A nanobody against the ribosomal silencing factor RsfS

A helical tyrosine marks this site on RsfS, the ribosomal silencing factor of a Gammaproteobacteria bacterium. All three binding loops of the starting nanobody, CDR1 to CDR3, meet either this tyrosine or the phenylalanine beside it. Every structure and every shift in binding described here is computed rather than measured.

The target: MSNVDINDVKNIVLESLDNLKTQNIVMIDVSKKSNFTDCLLIGTGTSSTHIKSISNEITENLKKNGYGKLIRGVELDSEWVLIDLFDIVINLMLDDTREFYSLEKLWSAEGSYDSKVTSV

The starting binder: QVQLVESGGGLVQAGGSLRLSCAASGATSSIYVMTWFRQAPGKEREFVAAVNLNGGGTTYLPSVKGRFTISRDNAKNTVYLQMSSLKPEDTAVYYCGGQHPLSFIRPNYPDYWGQGTQVTVSS

Folding the sequences together gives this model.
Amino acid sequence: MSNVDINDVKNIVLESLDNLKTQNIVMIDVSKKSNFTDCLLIGTGTSSTHIKSISNEITENLKKNGYGKLIRGVELDSEWVLIDLFDIVINLMLDDTREFYSLEKLWSAEGSYDSKVTSV
Amino acid sequence: QVQLVESGGGLVQAGGSLRLSCAASGATSSIYVMTWFRQAPGKEREFVAAVNLNGGGTTYLPSVKGRFTISRDNAKNTVYLQMSSLKPEDTAVYYCGGQHPLSFIRPNYPDYWGQGTQVTVSS
Repeated sequence: MSNVDINDVKNIVLESLDNLKTQNIVMIDVSKKSNFTDCLLIGTGTSSTHIKSISNEITENLKKNGYGKLIRGVELDSEWVLIDLFDIVINLMLDDTREFYSLEKLWSAEGSYDSKVTSV
Repeated sequence: QVQLVESGGGLVQAGGSLRLSCAASGATSSIYVMTWFRQAPGKEREFVAAVNLNGGGTTYLPSVKGRFTISRDNAKNTVYLQMSSLKPEDTAVYYCGGQHPLSFIRPNYPDYWGQGTQVTVSS
């Protein structure tokens, strides 16, 4: 069983987001509220084409660095792309869609455990 | 565990109005977003409108924006779709969907579905 360096995975993802000018990147630690994943990453793209391109950059860079088996799924929609990396779930959204779903508010509300929201 | 029942469909002339209802029962506290979809014969199911039950925000398919209004009655656990200025291209089976908070892994994909109600708009 290979040991996955989650910090290396996070760094690859964040570099890919930065390279493609992803806006308003937020990471939320949900490990105490969710059995589903440990970390939500949320970023805004400017168009459907942009969020698809960011998604492709992330997945290709993970594969090139030997993390291809961590990609459990990619769910594509014109306004929201989701990448499931088991311990990290990445959400790439158009601004209006991000505002509607308000994932930061949902997971960071009062009574939330020790969730930490980190701007990048 | 959650049941969704649509009603209010029917036959209406172009330019007319209908109000669809979606009544939720069971473990309704597990629903975060309520959504209307529609499916015309031979076409894929299409998003129409949604309401965020936590904050009240709404969103619409561009082609129905200004003609359709989604709303809710929390006391009755019911969501409505008021449809106005109906066109023949609005003809479809309309489905109500409910999305659980932990479904954020599947964008715009309800965890719970109703049976659908037929809307037919004649020219």

Numbering runs sequentially along each chain, not by an antibody scheme, making those target residues Y101 and F100. Each step alters the baseline, the best design so far, and only improvements carry forward.

The first step changes P to N at position 107, where the CDR3 proline rests on target E75, W80 and L82. The change seems to hurt predicted binding badly. No reliable complex emerges, but proline probably supplies both loop rigidity and a nonpolar face for these strand residues.

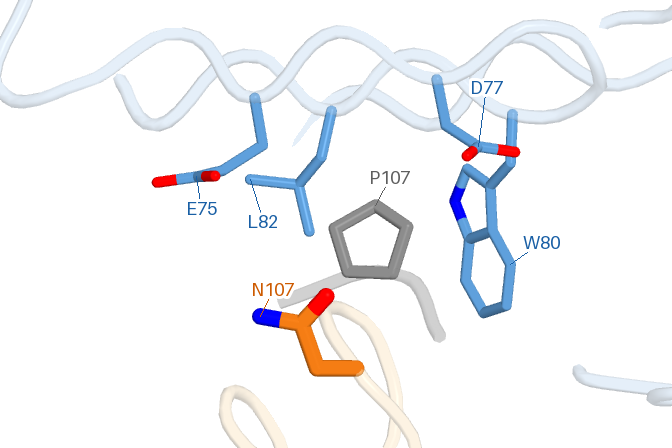
P to N at position 107, with the old side chain gray, the new one orange, and target E75, D77, W80 and L82 blue. Throughout, dashed lines are the polar contacts of just the one model drawn; the text goes by what most predictions agree on, which may be fewer bonds.

Next comes Y to K at position 32 in CDR1, replacing a tyrosine that hydrogen-bonds to the target's Y101 backbone and leans on its L106. It seems that lysine, placed in the baseline, is unfavorable to modelled binding. Its contacts are uncertain, though a flexible, charged chain presumably substitutes poorly for the ring.

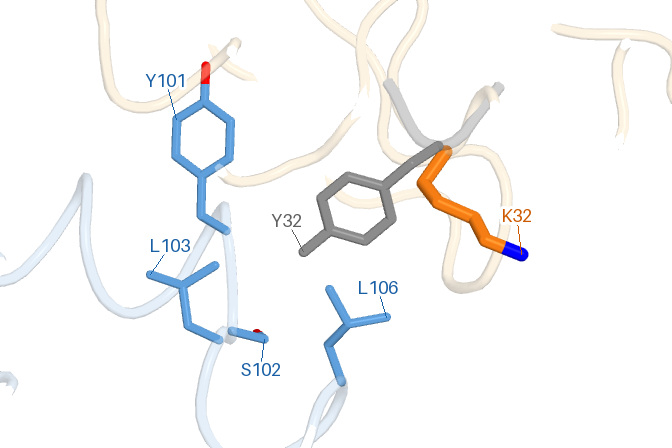
Y to K at position 32, laid onto the earlier pose near target Y101 and L106.

Two changes follow together: T to S at position 59, which lies against target F100, and P to S at position 107, over target E75, W80 and L82. This binder is predicted to engage less tightly than the baseline. Its placement is unresolved. Both changes remove nonpolar surface, and either could be responsible.

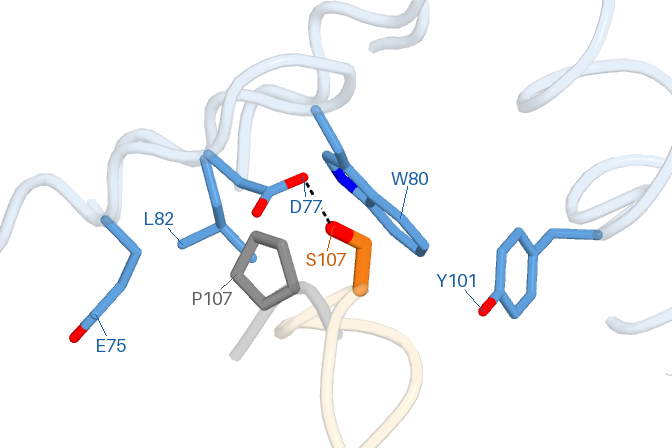
P to S at position 107, with target E75, W80 and L82.

Another pair is A to V at position 50, against target F100, and R to L at position 106, which grazes target L82. The computed affinity trails that of the baseline. Valine may crowd the target's ring, but without a dependable structure the cause stays open.

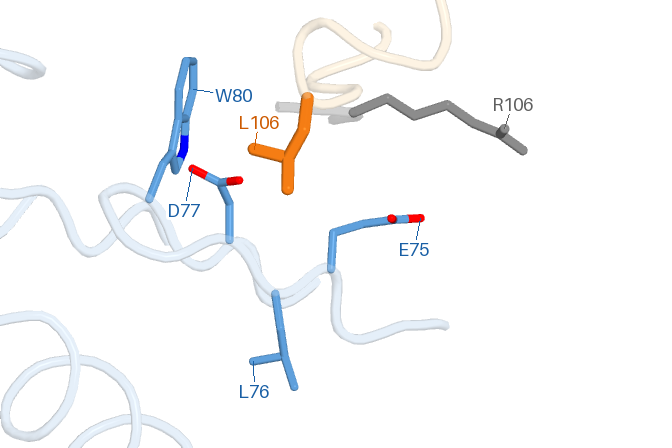
R to L at position 106, with target E75, D77 and W80.

In CDR2, N to L at position 54 and G to T at position 55 replace residues with no lasting contact. Afterward, the binder is expected to hold on more tightly than the baseline, and both changes are kept. The leucine lies on target K105 and L106, while the threonine brushes target S102 and K105. Binder N52 gains a hydrogen bond to the target's Y101 backbone, and binder P101 meets target L106. Covering nonpolar helix surface probably helps, though the credit belongs to the pair.

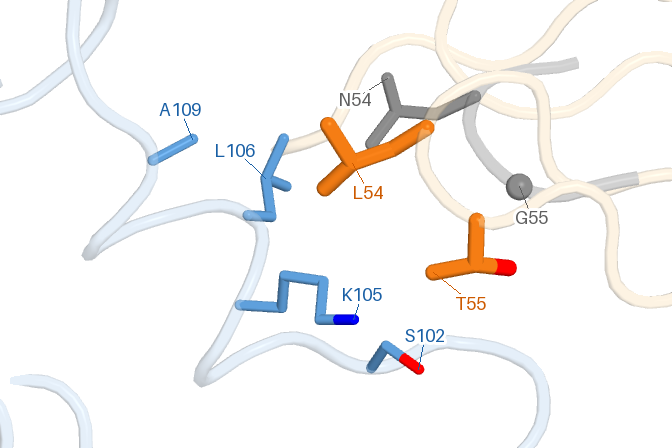
N to L at position 54 and G to T at position 55, with target S102, K105 and L106.

F to H at position 104 alters a CDR3 ring seated on target F36, L82 and V89. The change seems to do little to predicted binding and is not kept. Histidine retains the first two contacts, suggesting that a smaller, more polar ring can suffice.

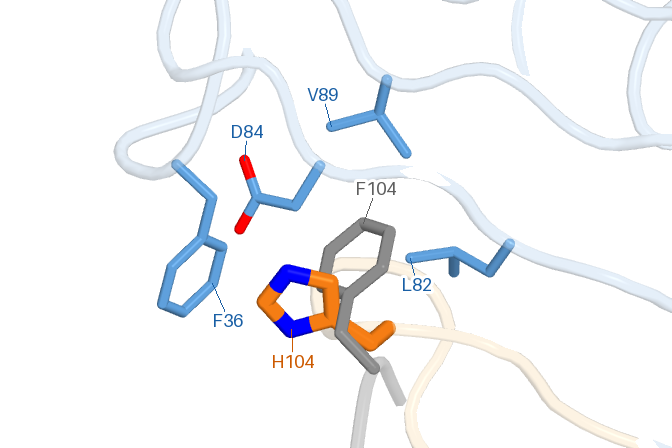
F to H at position 104, with target F36, L82 and V89.

P to A at position 101 trims a residue touching target L106. Alanine seems inconsequential for modelled binding, so proline stays. The contact survives, implying that a small nonpolar group is enough.

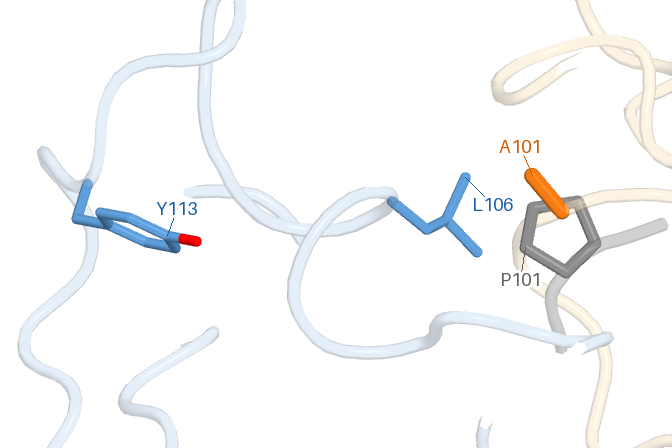
P to A at position 101, with target L106 and Y113.

V to F at position 33, against target F100 and Y101, comes with G to M at position 57, which skims target F100. The resulting binder is predicted to engage less tightly than the baseline. The phenylalanine additionally reaches target L106, the methionine lies on target E99 and F100, and binder F104 meets target D84. These added contacts do not explain the loss, although crowding is possible.

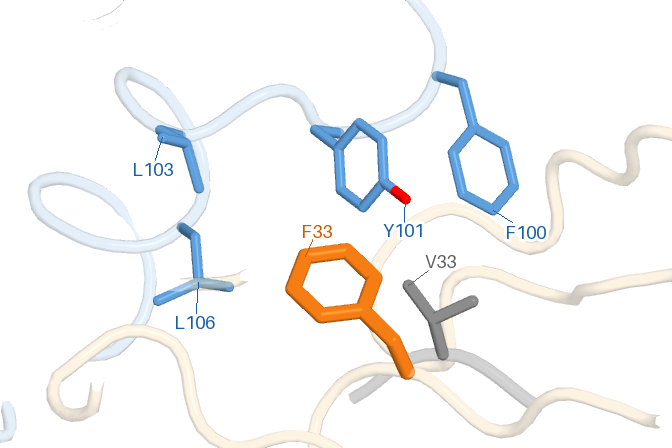
V to F at position 33, with target F100, Y101 and L106.

Y to K at position 32 returns in the present baseline, where the tyrosine lies against target Y101 and L106. The computed affinity falls short of the baseline's. Lysine makes no persistent contact, supporting the idea that this patch needs the ring's broad face.

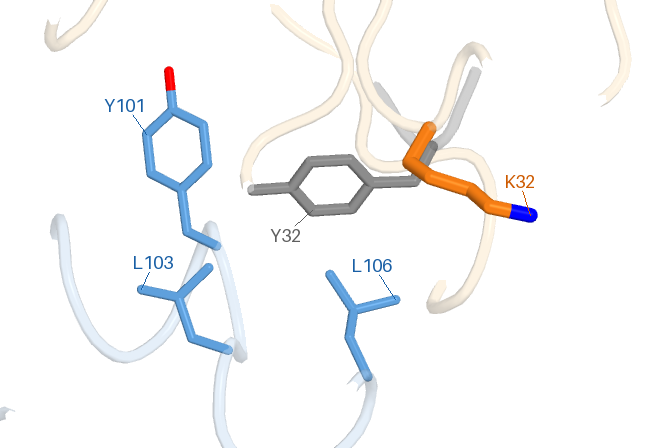
Y to K at position 32, with target Y101, L103 and L106.

T to I at position 55 replaces the threonine brushing target S102 and K105. The modelled binder then holds on more loosely than the baseline. Isoleucine presses on target S102 and the binder shifts, perhaps because this polar edge accommodates a larger hydrophobic group poorly.

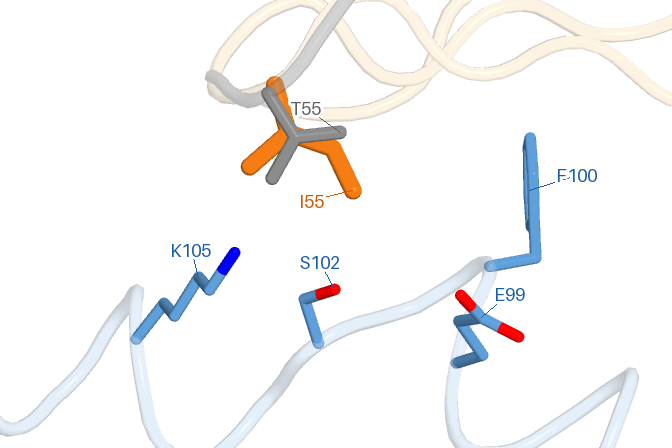
T to I at position 55, with target S102 and K105.

L to F at position 102 enlarges a CDR3 residue resting on target W107. The change seems to help predicted binding and enters the baseline. Phenylalanine spans target L106, W107 and Y113, plausibly burying more nonpolar surface. Binder F104 and I105 gain target D84 and L103 respectively, while binder P101 leaves target L106.

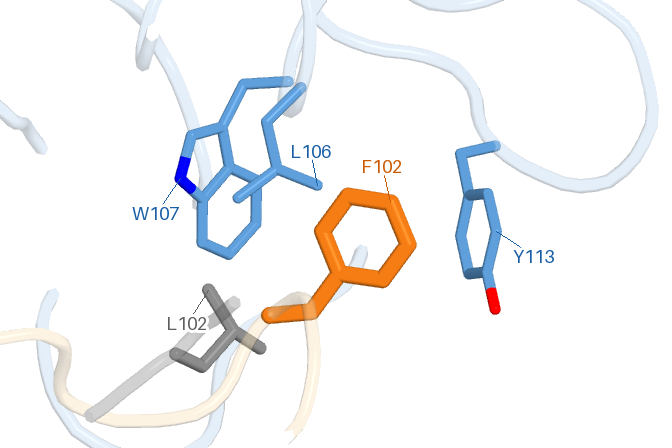
L to F at position 102, with the old binder laid onto the new pose near target L106, W107 and Y113.

The next step combines S to D at position 30 and Q to R at position 99, neither previously in steady contact, with F to V at position 102, removing the ring from target L106, W107 and Y113. The combination seems favorable to modelled binding and becomes the baseline. The binder shifts, with arginine on target W80 and Y101, valine on target W107 alone, and aspartate just reaching target K116. Binder P101, P107 and N108 gain packing, F104 and I105 lose their recent contacts, and binder R106 loses a salt bridge to target E75. Arginine's flat, cationic end suits aromatic rings and may contribute, but this step isolates no single change.

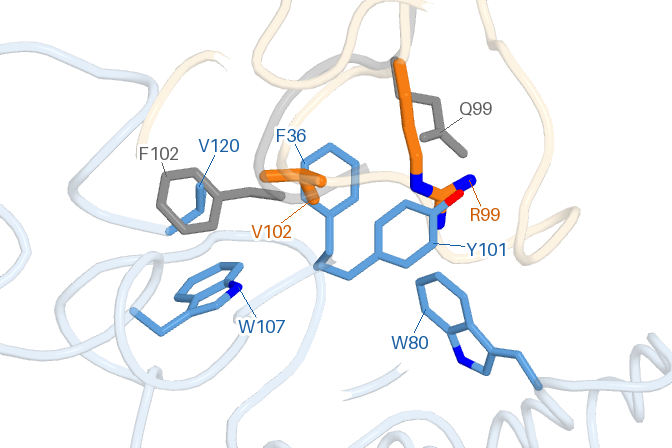
F to V at position 102 and Q to R at position 99, with the old binder laid onto the new pose near target W80, Y101 and W107.

S to D at position 29, outside the interface, accompanies R to Y at position 99, on target W80 and Y101, and V to I at position 102, on target W107. This binder is predicted to engage far less tightly than the baseline. It moves, leaving tyrosine only glancing off target Y101 and the other two new residues without stable partners. Neighboring contacts also lapse, suggesting that CDR3 is unseated.

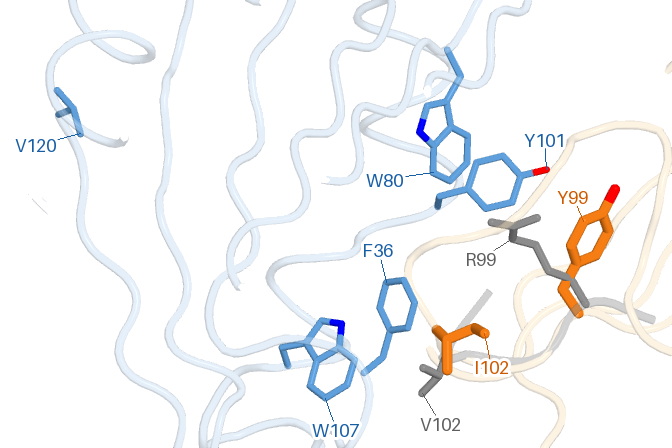
V to I at position 102 and R to Y at position 99, with target W80, Y101 and W107.

S to G at position 29 removes a side chain with no regular target partner. The computed affinity roughly equals that of the baseline, which stands. Glycine also stays clear of the target, probably explaining the indifference.

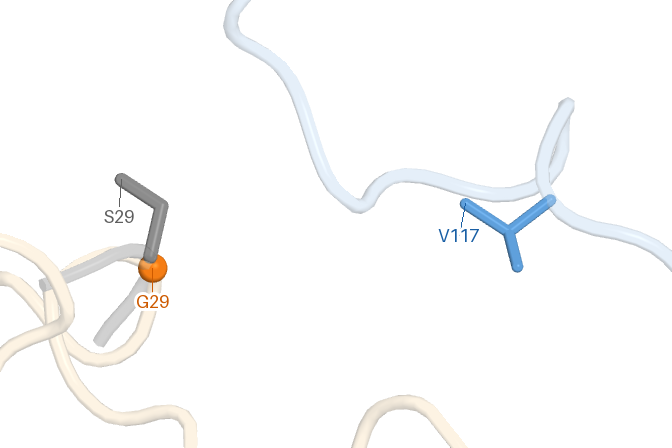
S to G at position 29, with target V117.

Y to H at position 32 replaces the ring on target Y101 and L106, alongside T to S at position 58 and S to D at position 103, which lightly touch target F100 and L82 respectively. The binder is then expected to hold on far more loosely than the baseline. Histidine preserves the tyrosine's packing and backbone hydrogen bond, serine still skims target F100, aspartate grazes target F36, and binder F104 loses target L82. These differences hardly explain so large a loss, though a charge beside nonpolar residues may be costly.

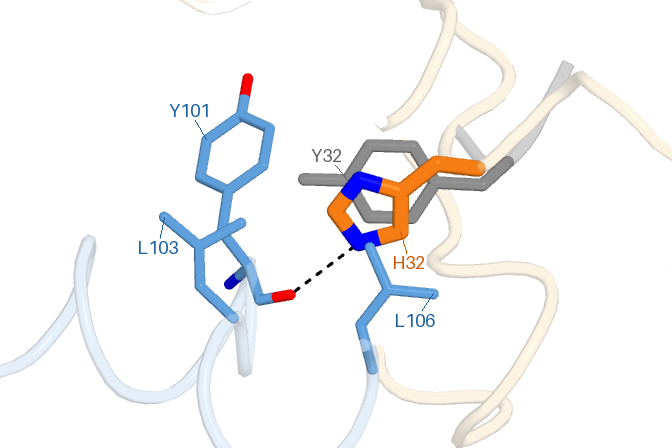
Y to H at position 32, with target Y101, L103 and L106.

S to E at position 29, away from the contacts, is paired with N to F at position 108, where asparagine hydrogen-bonds to target D77 and Y101. The pair seems to hurt predicted binding severely. Glutamate finds no partner. Phenylalanine touches target D77, E79, W80, T97 and Y101, but both hydrogen bonds vanish, and binder R99 and F104 each lose a contact. The missing polar bonds are the likeliest cause.

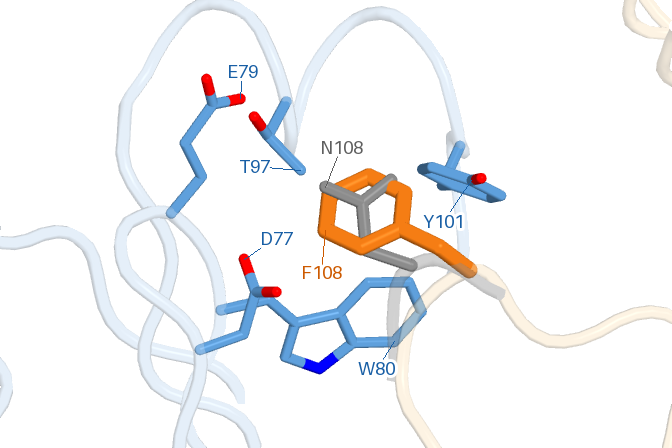
N to F at position 108, with target D77, E79, W80, T97 and Y101.

Y to R at position 32, on target Y101 and L106, joins A to L at position 50, on target F100, and R to H at position 99, on target W80 and Y101. Together they seem strongly unfavorable to modelled binding relative to the baseline. No trustworthy arrangement results, perhaps because all three loops are disturbed around the same aromatic pair.

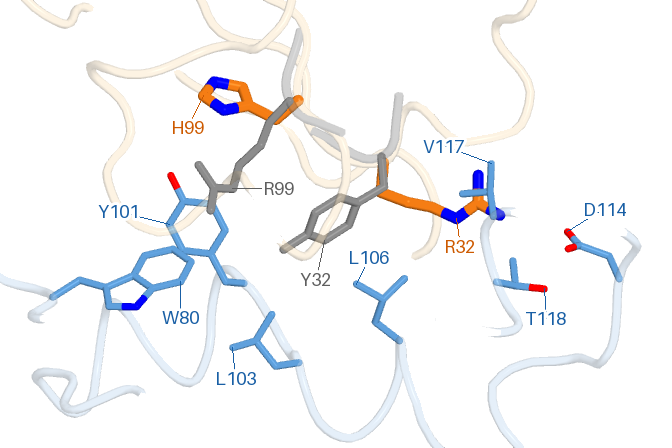
Y to R at position 32 and R to H at position 99, laid onto the earlier pose near target W80, Y101 and L106.

The best design carries D30, L54, T55, R99 and V102, and is predicted to bind far better than the start, with a confidently modelled interface.

Its sequence: QVQLVESGGGLVQAGGSLRLSCAASGATSDIYVMTWFRQAPGKEREFVAAVNLLTGGTTYLPSVKGRFTISRDNAKNTVYLQMSSLKPEDTAVYYCGGRHPVSFIRPNYPDYWGQGTQVTVSS

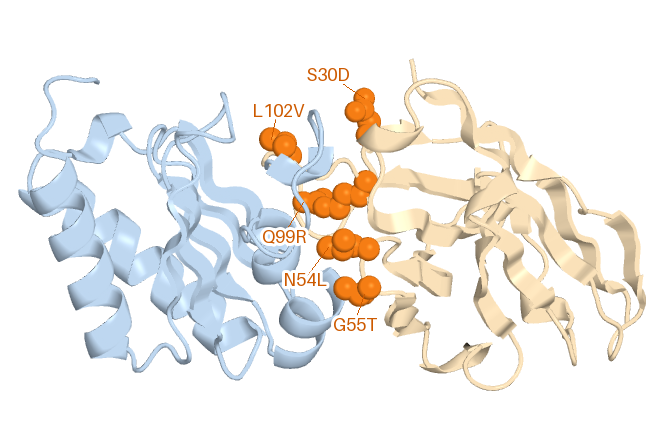
The final complex, with the target pale blue, the binder pale orange, and side chains that differ from the start as orange spheres.

The predictions favor a binder that surrounds target F100 and Y101 with a tyrosine at position 32, compact side chains at 33, 50 and 59, and hydrogen-bonding asparagines at 52 and 108. They favor leucine at 54 on the target helix, paired with threonine at 55, and arginine at 99 against target W80 and Y101, in company with D30 and V102. Position 102 offers target W107 a nonpolar group whose best size may depend on its neighbors. On the strands, the preference is for proline at binder position 107 and a ring at 104.

The predictions discourage lysine at 32, small polar residues at 107 and isoleucine at 55. Less certainly, since the changes come in groups, they disfavor added bulk around target F100, aspartate at 103, and aromatic replacements at 99 or 108, even where a larger side chain touches more of the target.